# A minibinder on the helices of an alpha/beta hydrolase

A phenylalanine flanked by an aspartate and a lysine marks a largely helical site on the target, an alpha/beta hydrolase from a Lachnospiraceae bacterium. The binder is a 64-residue miniprotein. All structures and outcomes here are computed, and real binding may differ.

Target sequence: MEETKEKYAVFFPGIGYHKDKPLLYYSSRLLQTYGYQNHFIQYHDLPQKVKGDEEMMKKAFQIAFTQAVEQLEAVDFNRFKEIIFVGKSIGTVVAAKYVEDFKIRARQIWYTPVERTFSFAGVDADKNIISFLGDADNWSDVERDKQMAEEKGIRQYMYPDSNHSLETDDVIKNIEIIRDVMDKTKGFIK

Starting binder: MSKFAREFLKLTAGLDTGAKETRKEIRAFLKKNRKEVSKLNPNTRADRLIQRLADELEEEEEEE

That phenylalanine, the target's Phe102, meets the binder's third helix, while the binder's first helix lies along target residues Phe61 to Glu70. Mutations are always in the binder, and each design is compared with the parent sequence, the best one so far.

## Lys10 to Leu, Arg45 to Ala

Lys10, in the first helix, contacts target Gln62. Arg45, in the third, hydrogen-bonds to the target's Leu72, Glu73, Val75 and Tyr98 and rests against Phe77 and Phe102. With Leu and Ala in their places, the predicted hold on the target loosens. Leu10 preserves its contacts, but Ala45 keeps only Phe102 and a backbone bond to Glu73, making the lost arginine the likelier cause.

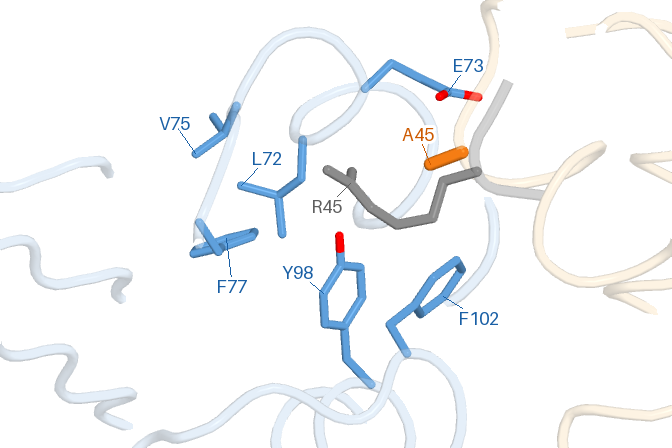
Arg45 to Ala near target Leu72, Val75, Tyr98 and Phe102, with the old side chain gray, the new one orange and target residues blue. Throughout, dashed lines are the polar contacts of just the one model drawn; a bond that most other predictions lack is treated as absent in the text.

## Leu15 to Ile, Arg52 to Thr

Leu15, in a loop, makes a backbone hydrogen bond to target Lys97. Arg52, in the third helix, bonds to the backbone of target Asp101, close to the like-charged Lys103. Computed affinity after these mutations stands below that of the parent sequence. Ile15 keeps its bond, while Thr52 has no stable partner, so arginine's reach may outweigh the repulsion.

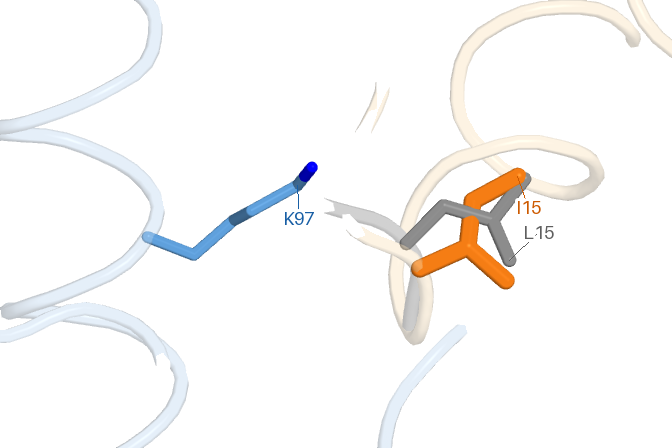
Leu15 to Ile beside target Lys97.

## Thr12 to Ile

Thr12, in the first helix, makes a backbone bond to target Lys97. Modelled with the target, the Ile variant is seemingly a stronger binder, and it becomes the parent sequence. The contacts are unchanged and do not explain the gain, though isoleucine generally suits a helix better than threonine.

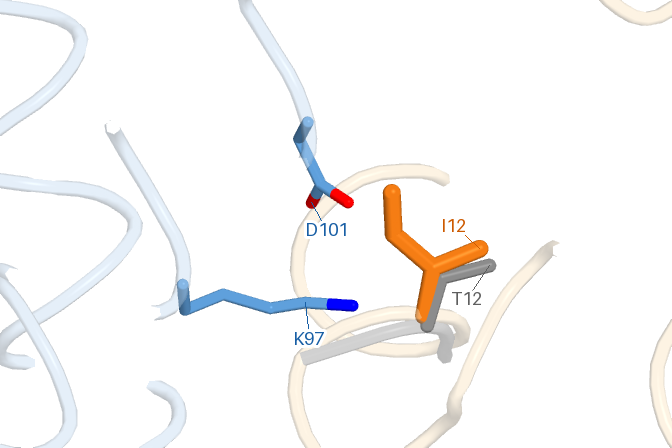
Thr12 to Ile near target Lys97 and Asp101.

## Arg6 to Lys, Leu49 to Asp

Arg6, in the first helix, touches target Thr66 and forms a salt bridge with Glu70. Leu49, in the third, lies against target Asp101 and Phe102. The variant's predicted grip is far looser than before, and no reliable complex emerges. A carboxylate beside Asp101 and an aromatic ring is plausibly costly, but Lys6 may share the blame.

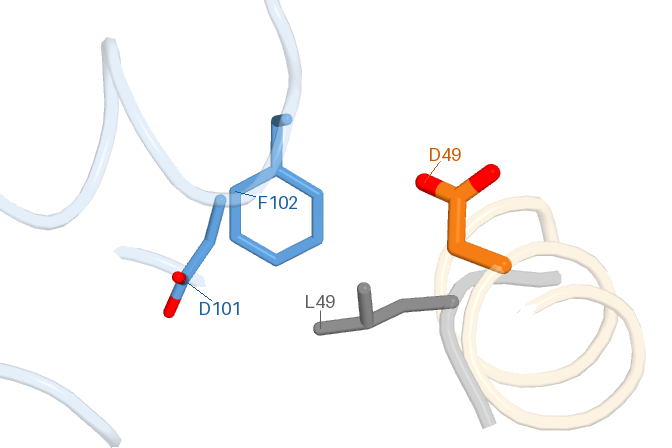
Leu49 to Asp near target Asp101 and Phe102, with the variant laid onto the earlier pose.

## Met1 to Tyr

The terminal Met1 leans on target Val69 and Glu70. Carrying Tyr here, the binder is predicted to underperform the parent sequence. Tyr1 retains both contacts and adds packing and a hydrogen bond with target Glu73, so the contacts leave the decline unexplained.

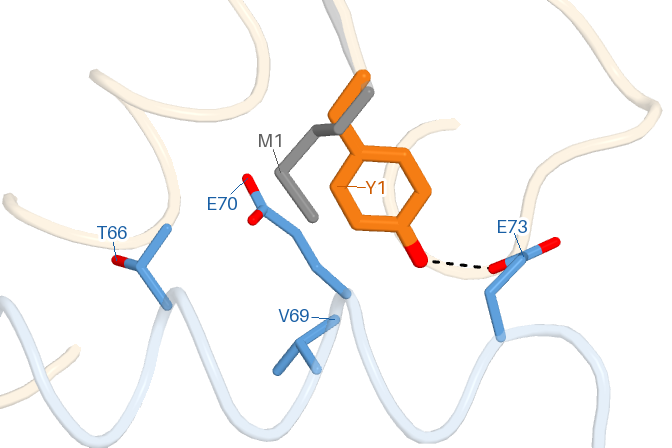
Met1 to Tyr among target Thr66, Val69, Glu70 and Glu73.

## Leu15 to Ile, Thr17 to Gln, Arg52 to Trp

Leu15 and Arg52 bond to target Lys97 and Asp101 respectively, and the loop residue Thr17 grazes both. Predicted affinity with these three mutations is compromised. The loop finds new partners, with Ile15 bonding to target Arg116 and Gln17 meeting Phe120, while Trp52 makes no lasting contact. Either the shifted loop or the missing arginine could be responsible.

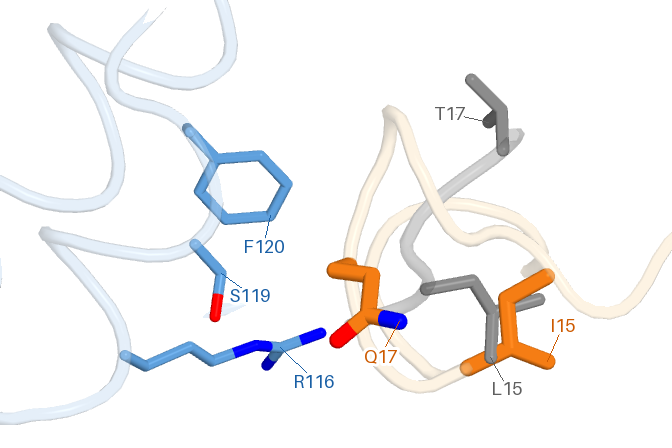
Leu15 to Ile and Thr17 to Gln near target Arg116, Ser119 and Phe120, with the old binder laid onto the new pose.

## Ala13 to Leu, Arg52 to Gln

Ala13, in the first helix, sits against target Phe61 and Gln62, and Arg52 reaches the target's Asp101 backbone. With Leu and Gln, the modelled hold loosens sharply. Leu13 gains target Phe65 and Lys97, but Gln52 disengages, binder Lys10 and Leu15 lose their backbone bonds, and Leu49 leaves Asp101. The bulkier residue 13 may be wedging the partners apart.

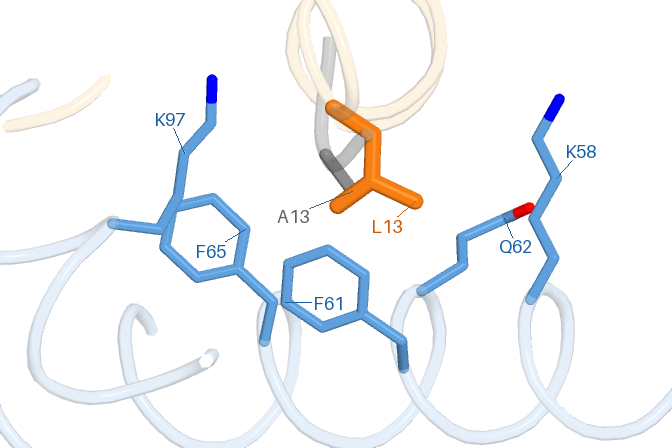
Ala13 to Leu among target Phe61, Gln62, Phe65 and Lys97.

## Met1 to Ser, Asp16 to Tyr, Thr44 to Lys

Met1 touches target Val69 and Glu70, while the loop residues Asp16 and Thr44 only brush target Phe120 and Glu73 respectively. Expected affinity after these mutations falls far below that of the parent sequence. The binder has no dependable placement, so the loss cannot be traced to one position.

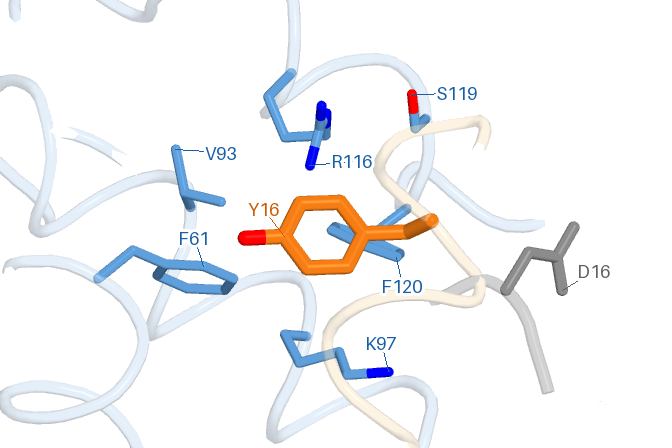
Asp16 to Tyr near target Lys97, Arg116 and Phe120, with the variant laid onto the earlier pose.

## Gly14 to Lys, Thr44 to Ser, Arg45 to Val

Gly14, in a loop, lightly touches target Phe61, Arg116 and Phe120. Thr44 skims target Glu73, next to the hydrogen-bond network of Arg45. In the model, this variant seems a much weaker binder. Lys14 reaches Gln62 and Arg116, and Ser44 bonds to Glu73, but Val45 merely packs against Glu73 and Phe102. The vanished network probably outweighs the additions.

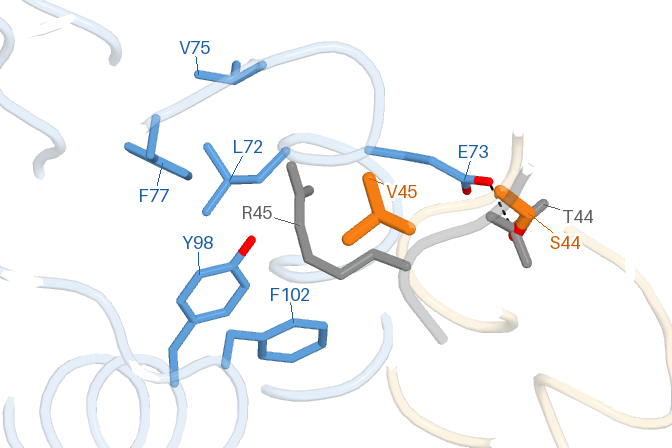
Arg45 to Val and Thr44 to Ser near target Leu72, Glu73, Tyr98 and Phe102.

## Asp16 to Ser, Arg45 to Trp, Leu49 to Phe

Asp16 is at the fringe near target Phe120, while Arg45 and Leu49 both contact target Phe102. The variant's computed grip is much looser, with no trustworthy pose. Two large rings may crowd this part of the site, although neither is tested alone.

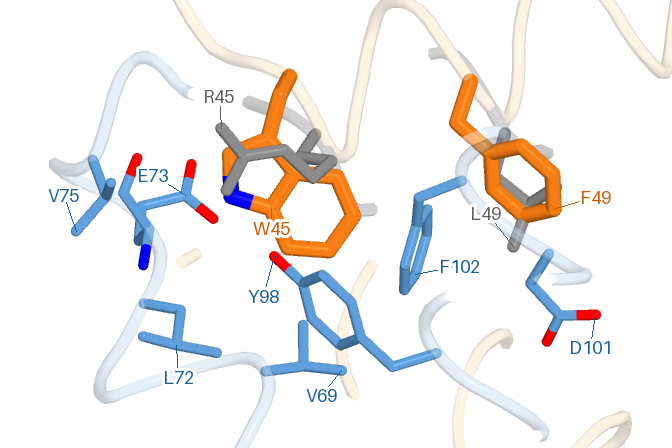
Arg45 to Trp and Leu49 to Phe near target Glu73, Tyr98, Asp101 and Phe102.

## Met1 to His, Arg45 to Ile

Met1 covers target Val69 and Glu70, and Arg45 bonds to the target backbone at Leu72 and Val75. With His and Ile, the binder is expected to underperform the parent sequence by a wide margin. His1 keeps its neighbours and bonds to target Glu73. Ile45 touches Glu73 and Phe102 but has no side-chain donor for Leu72, Val75 or Tyr98, a likely source of the loss.

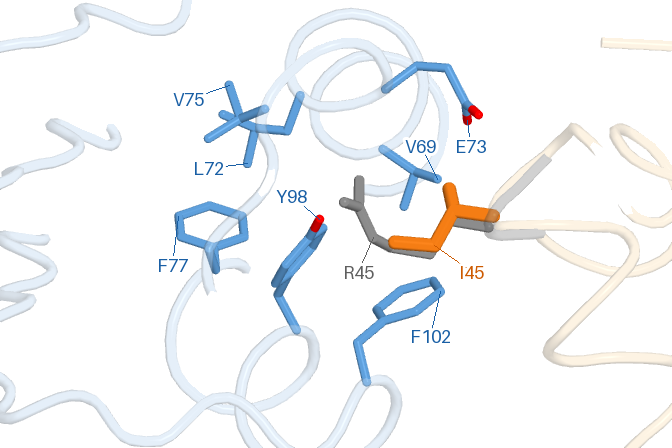
Arg45 to Ile near target Leu72, Glu73, Val75, Tyr98 and Phe102.

## Leu49 to Ile

Leu49 rests on target Asp101 and Phe102. Predicted affinity with its isomer is reduced. Ile49 touches the same residues, so the difference may lie in shape, since a branch nearer the backbone changes the fit and is less comfortable in a helix.

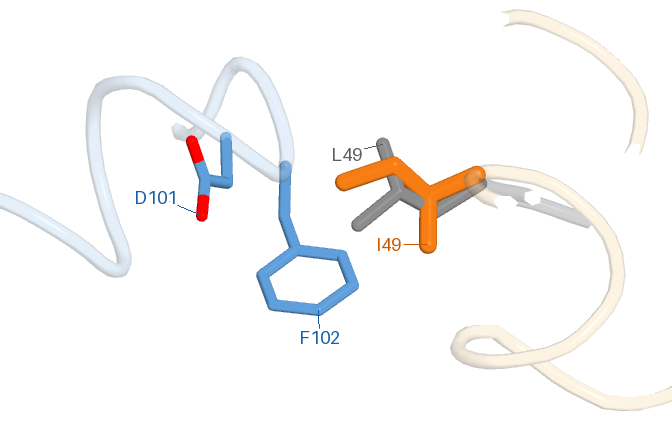
Leu49 to Ile against target Asp101 and Phe102.

## Lys10 to Ile, Gly14 to Leu

Lys10 makes a backbone bond to target Gln62, and Gly14 scarcely meets target Phe61, Arg116 and Phe120. With Ile and Leu, the predicted hold tightens, and both mutations enter the parent sequence. Ile10 keeps the bond and adds packing on Gln62, Leu14 nestles among target Lys58, Phe61, Gln62 and Arg116, and binder Leu9 gains Phe65. Covering the ring and the aliphatic stems of these polar residues probably helps, though the credit cannot be divided.

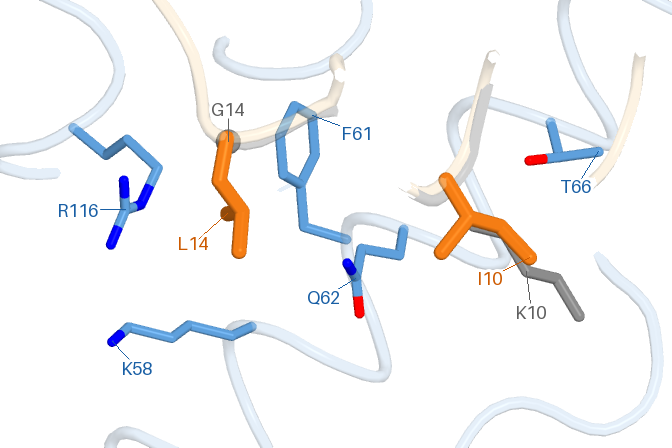
Gly14 to Leu and Lys10 to Ile among target Lys58, Phe61, Gln62, Thr66 and Arg116.

## Arg6 to Ile, Ile12 to Leu

Arg6 pairs with target Glu70 and touches Thr66, while Ile12 bonds to target Lys97. Modelled affinity after these mutations stands well below that of the parent sequence. Leu12 keeps its bond and adds target Asp101, but Ile6 retains only Thr66, and binder Met1 slips off Val69. The broken salt bridge is a reasonable suspect.

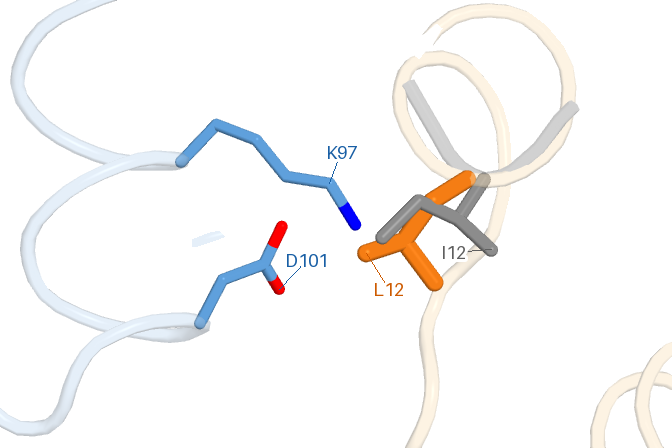
Ile12 to Leu near target Lys97 and Asp101.

## Ala13 to Gly

The methyl group of Ala13 now meets target Phe61, Gln62 and Phe65. The Gly variant appears a far weaker binder in the predicted complex. Gly13 hardly touches the target, and binder Met1, Leu9 and Leu14 lose Val69, Phe65 and Phe61 respectively. Together with the Leu13 design, this suggests a space sized for a methyl group, and glycine may also destabilize the helix.

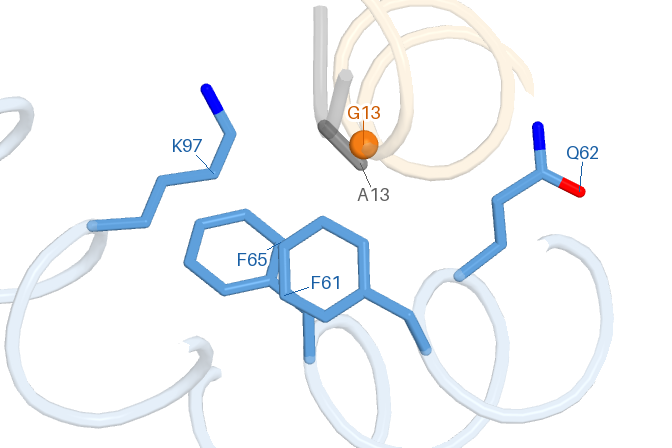
Ala13 to Gly near target Phe61, Gln62, Phe65 and Lys97.

## Leu15 to Met, Arg45 to Lys

Leu15 bonds to target Lys97, and Arg45 holds its network around target Leu72, Val75 and Tyr98. The variant's predicted grip is tighter than before, and both mutations are carried forward. Met15 keeps its bond. Lys45 preserves the backbone bonds to Leu72, Glu73 and Val75 and packs against Glu73 and Phe102, though it gives up Phe77 and Tyr98. A long cationic donor seems to suit this position, but the contacts do not show which mutation brings the gain.

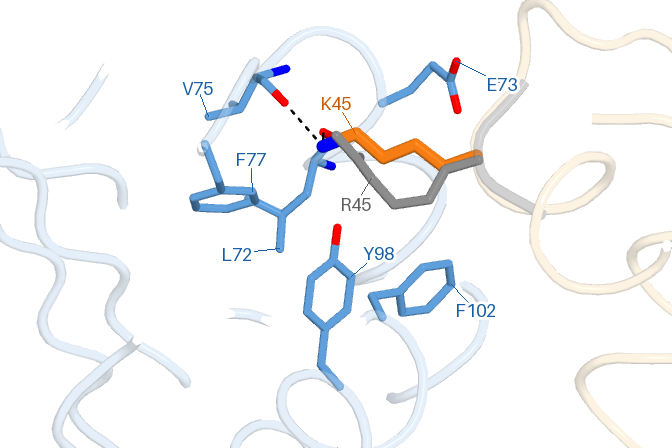
Arg45 to Lys near target Leu72, Glu73, Val75, Tyr98 and Phe102.

## Thr44 to Val, Leu49 to Ile

Thr44 just reaches target Glu73, and Leu49 lies on target Asp101 and Phe102. Carrying Val and Ile, the binder is predicted to fall far short of the parent sequence and finds no convincing pose. Ile49 is unfavorable alone, and removing the hydroxyl just before the third helix may compound the problem.

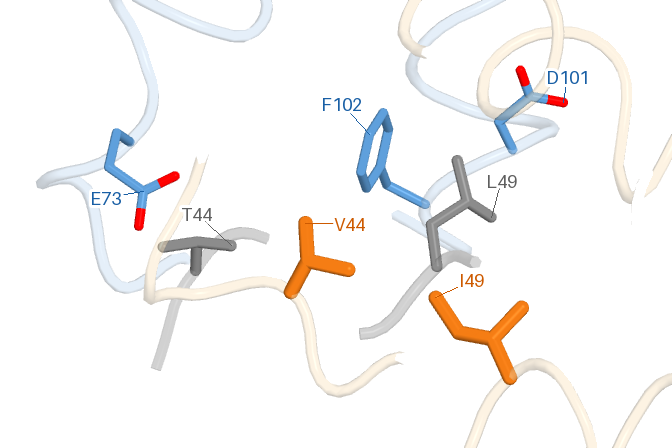
Leu49 to Ile and Thr44 to Val near target Glu73, Asp101 and Phe102, with the variant laid onto the earlier pose.

## Leu9 to Tyr, Thr17 to Ile, Thr44 to Ser

Leu9, in the first helix, contacts target Phe65, Thr66 and Val69. Thr17 now hydrogen-bonds to target Asp101, and Thr44 grazes Glu73. Computed affinity is improved, and all three mutations are kept. Tyr9 retains its partners and extends to target Phe102, Ile17 packs against Asp101, Ser44 bonds to Glu73, and binder Lys45 gains a bond to Tyr98. A ring spanning two target helices is an attractive explanation, but its effect is not isolated.

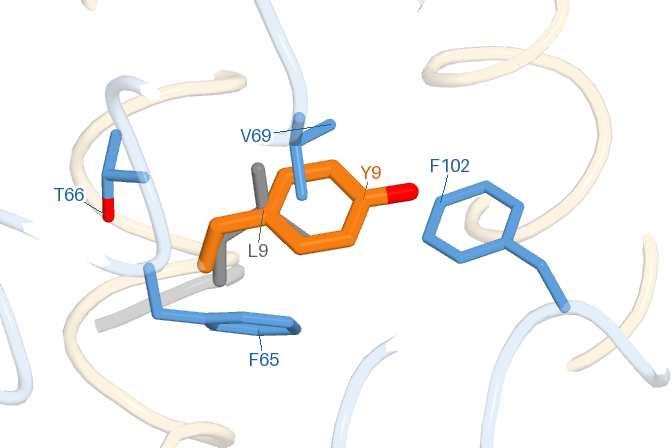
Leu9 to Tyr among target Phe65, Thr66, Val69 and Phe102.

## What the target wants

This last design is the best overall, with a confidently modelled interface and predicted binding far stronger than at the start.

Final binder: MSKFAREFYILIALMDIGAKETRKEIRAFLKKNRKEVSKLNPNSKADRLIQRLADELEEEEEEE

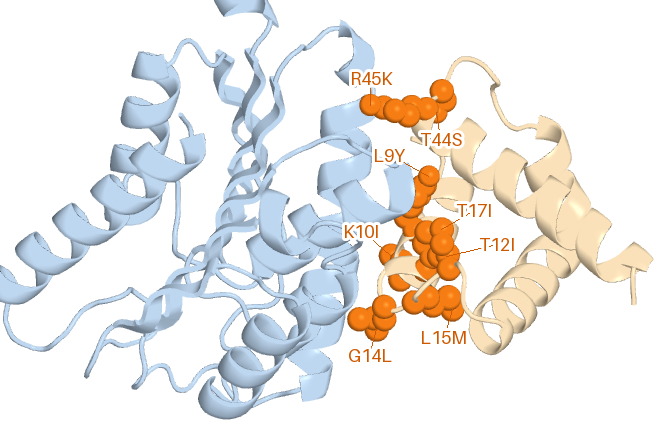
The final complex, with the target pale blue, the binder pale orange and the side chains that differ from the start as orange spheres.

Along the first helix and its loop, the predictions favor nonpolar bulk around a small centre. Binder Ala13 fits against target Phe61 and Phe65, flanked by Tyr9, Ile10, Ile12 and Leu14, while Ile12 and Met15 make backbone bonds to target Lys97. On the third helix, they favor a long cationic donor at position 45 for the target backbone at Leu72 and Val75, and leucine at 49 against Phe102. Binder Arg6, facing target Glu70, and Arg52 appear worth retaining, as does a small hydroxyl side chain at 44 near Glu73.

The predictions disfavor glycine or leucine at 13, nonpolar residues at 45, isoleucine at 49 and tyrosine at 1. Only alanine's replacement by glycine and the last two are tested singly, so the other warnings are less certain.